Designing a minibinder against a UxaA family hydrolase

The surface this binder covers on its target, a UxaA family hydrolase from Microbacterium sp., runs from a helix across strands and loops. It offers nonpolar side chains, exposed backbone groups and several positive charges. The binder is a helical protein of 80 residues. All structures here are modelled, so every effect on binding is a prediction rather than a measurement.

Target sequence: MPTHTREDAIELARAGLILLDPTDNCYVVTRDVNAGSVVDVGGDPWTVAVPLTPGHKIARRTIEPGEIVTKLAVPIGVATVPIARFEHIHLHNLTSQYIPTHERGDVPPESE

Starting binder: SEEEKEALAYLLKGLVRIMEYIEKKYGGEVFKEGPAAEEYKEFKKLIEEFKKQGKKYEDYSEEELKKAIEYLKKILAPYI

This is the structural model for those sequences.
């Protein structure tokens, strides 16, 4: 996460985002964001579609159906539909074959 | 470099915010009783030691920041 990378860690932090591993295709949200707001992510606008709380994931880039989504460089599931950049990654667009206890009440950031 | 340290400090701050949110939502025992309870104890010990020295995150060495981040990644992984 050096400042000379394509994605500046400070700019991500200002947007309330972190990248846990440079190879991940998702960001993690670090604070509440409201649906309908527009958040500047290093000059790239993020129009927030649904309210999110800390720990939820959004797509770093377009993710195609059948692509593996990673967090901390570990697979967490497979996209079932196209996922646009900044779109919330959740049970509606991700199927997890690696986390069997991935219930809404038990793992809050992955459920909404 | 100083740029790399600054980036690590922001990452650590973001992870701490997530940890604090989860503690507030589920109570302080969530991590003490979780799968990374030892890492949680070590993280808290590390942060308290630096607080006693008057250190803020900006004052940590790159190695100290990486160590704290690695603990938090393990602590938070089941919840994020």
């Amino acid at each position: 996460m050096p400042t000379h990378t394509r994605e500046d860690a400070i700019e991500l932090a200002r947007a309330g985002l972190i990248l846990l591993d440079p190879t991940d295709n998702c960001y993690v949200v670090t604070r509440d964001v409201n649906a309908g707001s527009v958040v500047d992510v290093g000059g790239d606008p993020w129009t927030v579609a649904v309210p999110l709380t800390p720990g939820h994931k959004i797509a770093r880039r377009t993710i195609e159906p059948g692509e593996i989504v990673t967090k901390l460089a570990v697979p967490i599931g497979v996209a079932t539909v196209p996922i646009a950049r900044f779109e919330h990654i959740h049970l509606h667009n991700l199927t997890s074959q690696y986390i069997p206890t991935h219930e809404r009440g038990d793992v809050p950031p992955e459920s909404e | 470099s100083e740029e790399e340290k600054e980036a690590l400090a922001y990452l650590l701050k973001g992870l701490v915010r997530i940890m604090e949110y989860i503690e507030k939502k589920y109570g302080g025992e969530v991590f003490k009783e979780g799968p990374a309870a030892e890492e949680y104890k070590e993280f808290k010990k590390l942060i308290e030691e630096f607080k006693k020295q008057g250190k803020k995150y900006e004052d940590y060495s790159e190695e100290e920041l990486k160590k704290a981040i690695e603990y938090l990644k393990k602590i938070l992984a089941p919840y994020i």

Each step makes its swaps in the parent sequence, meaning the best design so far.

1. Do Tyr10Met and Ile18Leu make this a weaker binder? Prediction: Yes, much weaker. In binder helix 1, Tyr10 rests against target Ile10 and Ala13, whereas methionine reaches only Ile10. Binder residue 18 trades target Thr30 for Pro54, the binder shifts, and its Tyr21 loses target Thr53. Both replacements are nonpolar, which suggests a problem of shape, though either could be responsible.

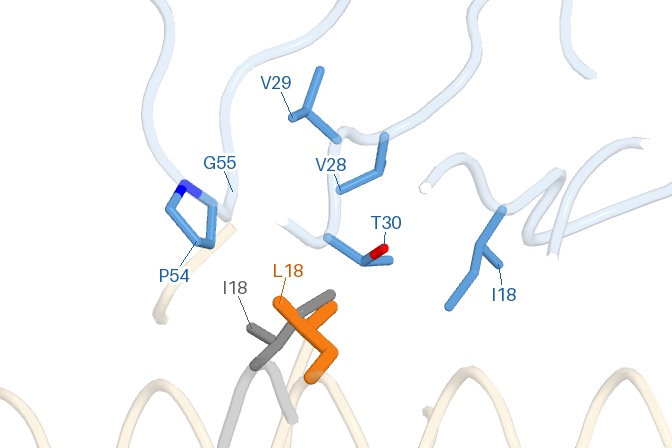
Ile18Leu is shown with the old side chain gray, the new one orange, and target residues including Thr30 and Pro54 blue. These views use one predicted model apiece and draw its polar contacts as dashes; the text follows the consensus of the predictions, so the two can differ.

2. Good or bad for binding: Glu4Asp, Tyr21Ser and Ile80Phe? Prediction: Very bad. In helix 1, binder Tyr21 spans target Thr53 and Pro54, but the small serine keeps only Pro54. The binder's last residue, 80, holds on to target Lys71 while exchanging Gly55 for Leu20, and the pose moves. Binder residue 4 makes no lasting contact in either form, so the other swaps are likelier causes.

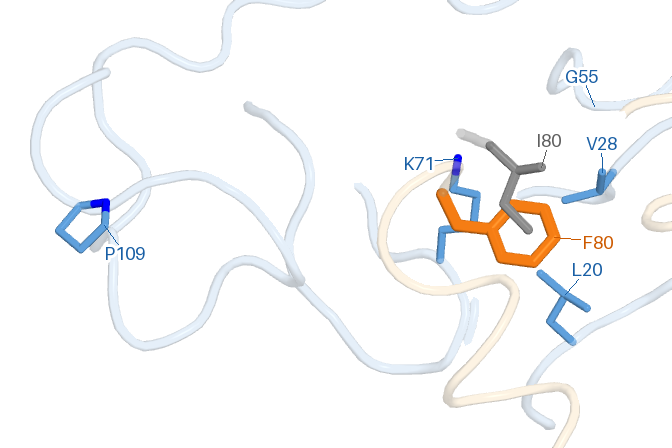
Ile80Phe is shown with target Leu20, Gly55 and Lys71.

3. Would the variant with Glu29Asn and Glu38Lys be preferred over the parent sequence? Prediction: No, neither binds noticeably better. These positions, in binder helices 2 and 3, have no stable contact with the target before or after, which may be why removing one charge and reversing another matters little. The parent sequence stays.

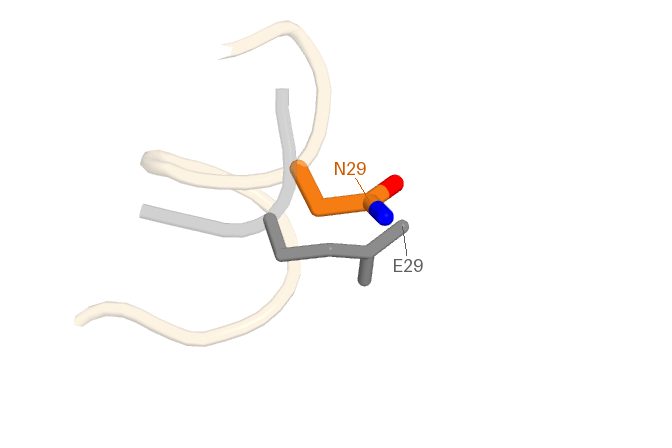
Glu29Asn is shown, with no target residue near enough to draw.

4. Is binding weaker with Lys73Leu and Ile80Ser? Prediction: Yes, far weaker. Lys73, in binder helix 4, hydrogen-bonds to the backbone of target Leu20 and lies against Leu72, while binder Ile80 fits against target Gly55 and Lys71. The variant cannot be placed reliably. A leucine side chain cannot donate a hydrogen bond and serine offers little nonpolar surface, so either swap could loosen this region.

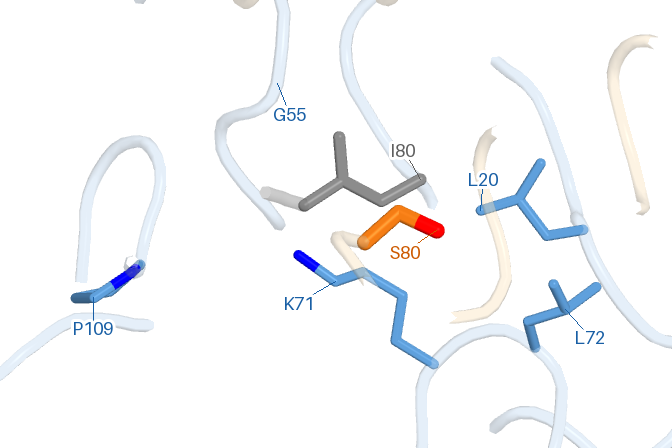
Ile80Ser is shown with target Leu20, Gly55, Lys71 and Leu72.

5. Are Ala7Pro, Leu11Phe and Gly14Leu good or bad for binding? Prediction: Very bad. Along binder helix 1, Ala7 grazes target Ala9, Leu11 leans on target Ile18, and Gly14 just reaches target Ile18 and Thr30. Proline may distort the helix, and the larger side chains may crowd the interface, but the variant's position is too uncertain to tell.

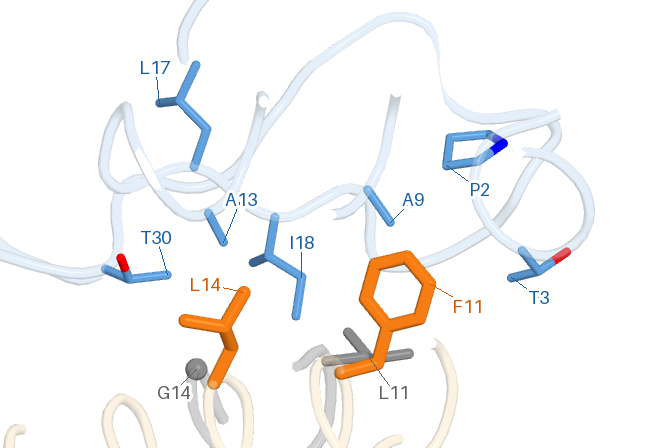
Leu11Phe and Gly14Leu are shown with target Ala9, Ala13, Ile18 and Thr30.

6. Would a binder carrying Glu3Asn and Ile18Met be preferred for engaging the target? Prediction: No, the parent sequence binds far better. Both sit in helix 1, where binder Glu3 has no steady partner and binder Ile18 meets target Thr30. No dependable pose emerges. Together with step 1, this hints that isoleucine's branching near the backbone suits the site, although neither step changes it alone.

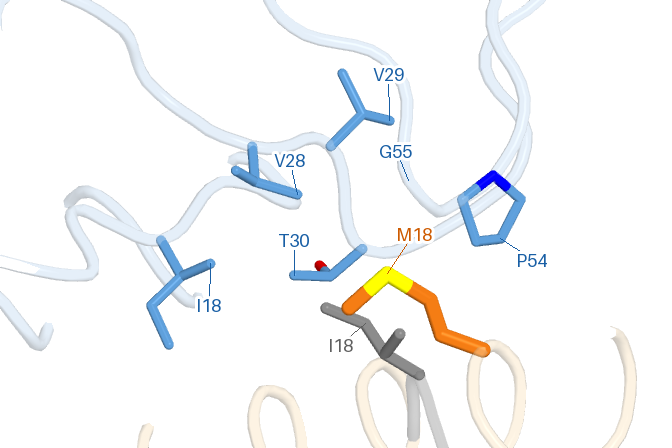
Ile18Met is shown with target Val28, Thr30 and Pro54.

7. Do Leu15His and Ile80Thr weaken the binder's hold? Prediction: Yes, greatly. Binder Leu15, in helix 1, covers target Ile18, and the terminal Ile80 lies on target Gly55 and Lys71. Both swaps put polar groups where nonpolar ones meet the target, probably making burial more costly. How the variant would sit is unresolved.

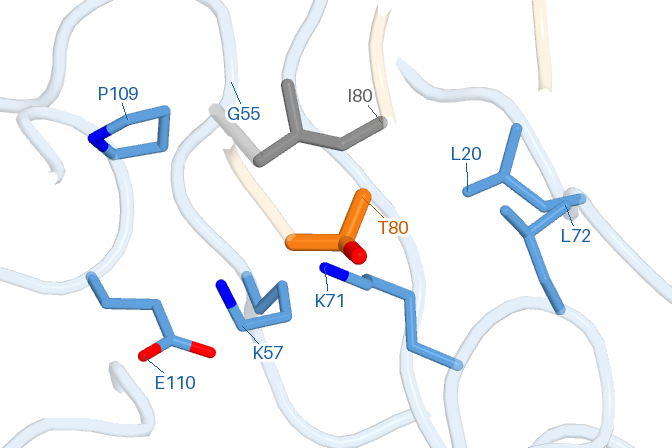
Ile80Thr, laid onto the parent sequence's pose, is shown with target Leu20, Gly55 and Lys71.

8. Good or bad for binding: Tyr10Glu, Arg17Asn and Tyr26Gln, all in helix 1? Prediction: Neither. Binder Arg17 sits near the like charge of target Arg31, whereas asparagine hydrogen-bonds to the backbone of target Thr30. Meanwhile the pose shifts, binder residue 10 keeps target Ala13 but loses Ile10, and binder residue 26 gives up a faint touch on target Pro108. Gains and losses may cancel, and the swaps are not kept.

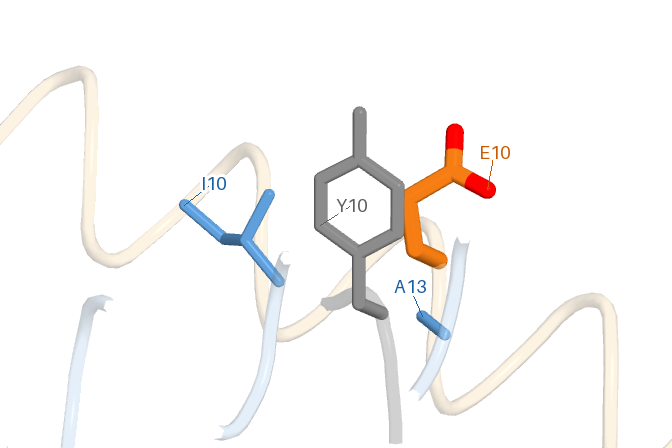
Tyr10Glu is shown with target Ile10 and Ala13.

9. Is the variant with Glu6Gln, Val16Ile and Met19Val preferable to the parent sequence? Prediction: No, the parent sequence binds better. In binder helix 1, residue 6 touches target Ile10 either way, and residues 16 and 19 make no persistent target contact. The contacts do not explain the loss.

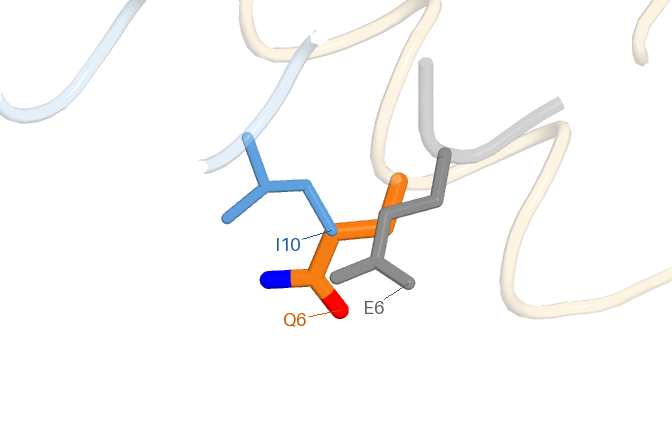
Glu6Gln is shown with target Ile10.

10. Do Glu6Leu and Ala36Tyr make this a weaker binder? Prediction: Not weaker; stronger, in fact. Binder residue 6 still meets target Ile10, and leucine is plausibly a better neighbour for that hydrocarbon side chain than charged glutamate. Residue 36, in a binder loop, gains no steady contact but could contribute indirectly. Both swaps enter the parent sequence.

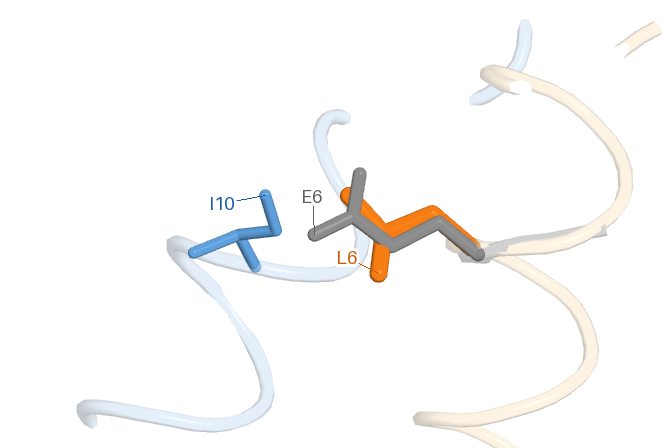
Glu6Leu is shown with target Ile10.

11. Are Leu6Glu, Leu15Val and Ala77Leu good or bad for binding? Prediction: Very bad. Binder residues 6 and 15 still reach target Ile10 and Ile18 respectively, but one regains its charge and the other shrinks. In helix 4, binder Ala77 makes a backbone hydrogen bond to target Lys71; leucine loses it and settles against target Leu72 and Val74. The added packing apparently cannot offset what the swaps give up together.

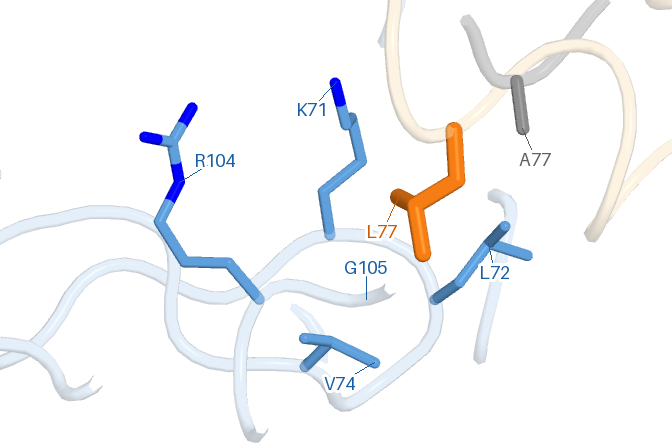
Ala77Leu is shown with target Lys71, Leu72 and Val74.

12. Would the variant with Tyr10Ala and Leu46Ile be preferred over the parent sequence? Prediction: Yes, it binds better. Binder Ala10 keeps target Ile10 and loses Ala13, while residue 46, in helix 3, has no stable target contact either way. Alanine's strong helical preference might steady helix 1, or Ile46 might help the fold; the contacts alone show no gain. Both swaps are carried forward.

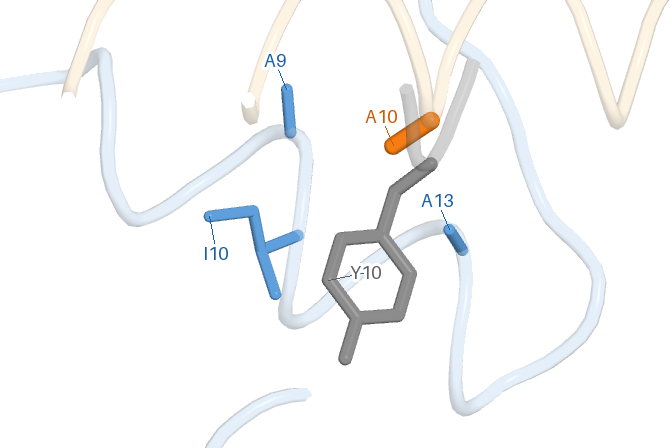
Tyr10Ala is shown with target Ala9, Ile10 and Ala13.

13. Is binding weaker with Ala10Gly and Arg17Tyr? Prediction: Yes, much weaker. Glycine removes the methyl group that meets target Ile10 and tends to loosen helices. Tyrosine removes the positive charge near target Arg31, as asparagine does in step 8, but is much bulkier. With no trustworthy pose, both helix flexibility and crowding remain possible causes.

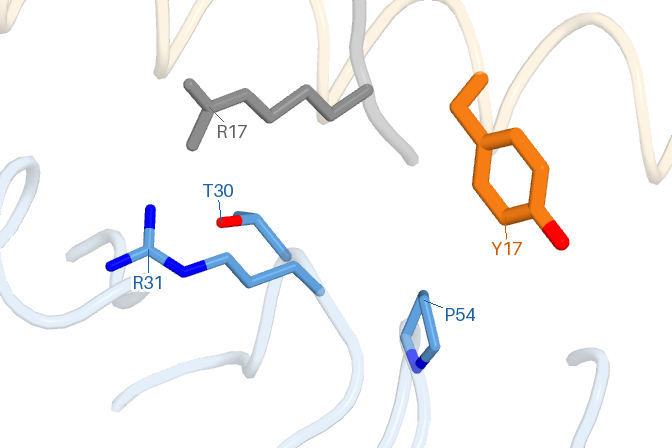
Arg17Tyr is shown with target Thr30, Arg31 and Pro54.

14. Good or bad for binding: Tyr21Ala, Pro78Phe and Ile80Val? Prediction: Very bad. The binder loses the ring that covers target Thr53 and Pro54, and shortens the side chain on target Gly55. Its Pro78 only brushes target Gly105, Asp106 and Val107, but may shape the terminal loop through which Ile80 hydrogen-bonds to target Lys71. The variant has no reliable placement, and any of these swaps could contribute.

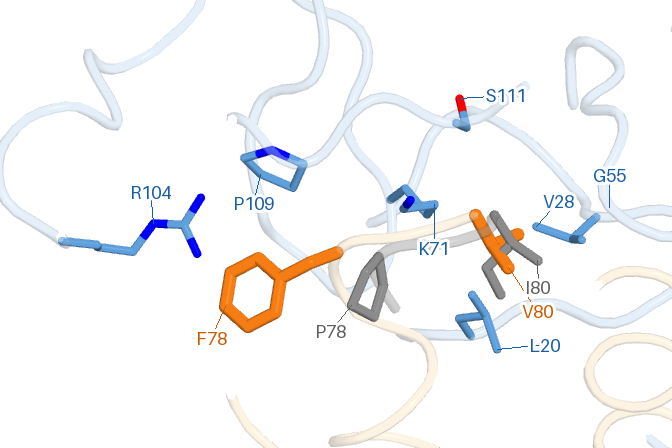
Ile80Val and Pro78Phe are shown with target Gly55, Lys71, Arg104 and Pro109.

15. Would a binder carrying Phe50Ala and Ser61Thr be preferred? Prediction: No, it binds about as well as the parent sequence, which stays. Neither binder residue 50, in helix 3, nor 61, in a loop, steadily touches the target before or after. Binder Leu6 loses target Ile10 without evident cost, so that contact may be dispensable.

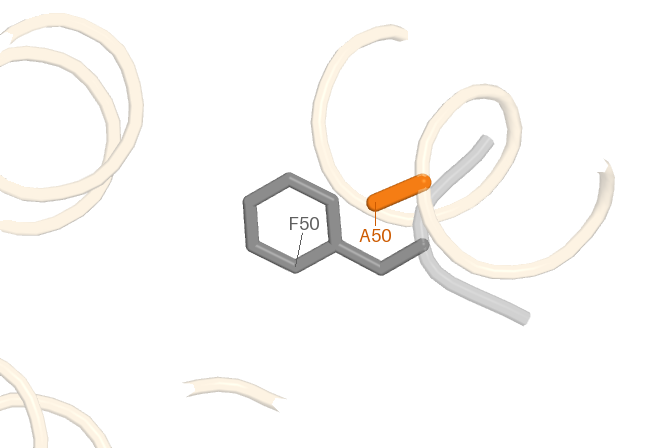
Phe50Ala is shown, with no target residue near enough to draw.

16. Do Ile22Phe, Glu48Asp and Ile75Val weaken binding? Prediction: No, they strengthen it. In helix 1, binder Ile22 has no lasting target contact, while phenylalanine just reaches target Pro54. Binder residues 48 and 75, in helices 3 and 4, remain without steady partners on the target. Aromatic rings pair well with proline, but so light a touch cannot be given sole credit. All three swaps are kept.

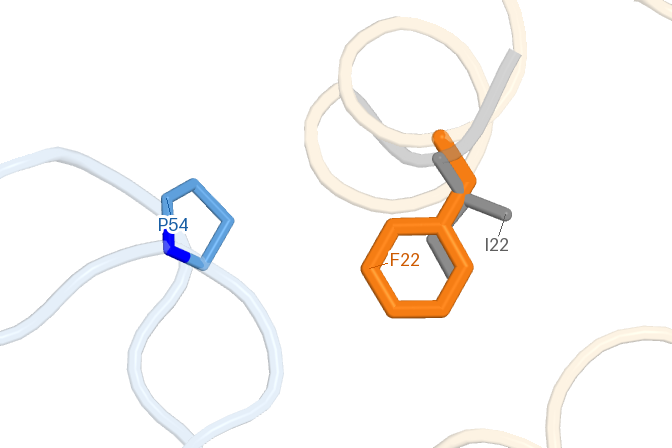
Ile22Phe is shown with target Pro54.

The best design overall comes from step 16 and is predicted to bind far better than the start. It carries Glu6Leu, Tyr10Ala, Ile22Phe, Ala36Tyr, Leu46Ile, Glu48Asp and Ile75Val.

Final binder: SEEEKLALAALLKGLVRIMEYFEKKYGGEVFKEGPYAEEYKEFKKIIDEFKKQGKKYEDYSEEELKKAIEYLKKVLAPYI

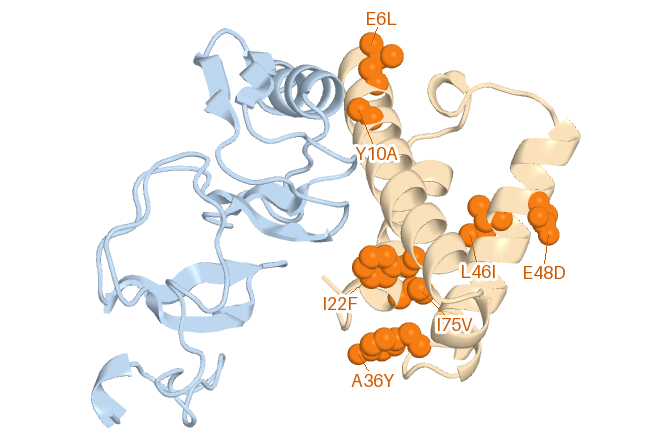
The final complex is shown with the target pale blue, the binder pale orange, and side chains that differ from the start as orange spheres.

The predictions favor a binder that lays a largely nonpolar face of helix 1 along this target, though every step combines swaps, so preferences at single positions are inferred. Binder Leu6 and Ala10 meet target Ile10, and binder Ala7 meets target Arg6. Leucines at 11 and 15 cover target Ile18, isoleucine at 18 fits target Thr30, and tyrosine at 21 spans target Thr53 and Pro54.

At the binder's other end, they favor Lys73 for its hydrogen bond to the backbone of target Leu20, along with a small Ala77 and a nonpolar Ile80, whose backbones both bond to target Lys71. The changes to avoid, all found in variants with large predicted losses, are proline or an added glycine within helix 1, extra bulk at 11, 14 or 77, polar or smaller side chains at 15, loss of the ring at 21, and replacement of binder Ile18, Lys73 or Ile80, even by a nonpolar residue.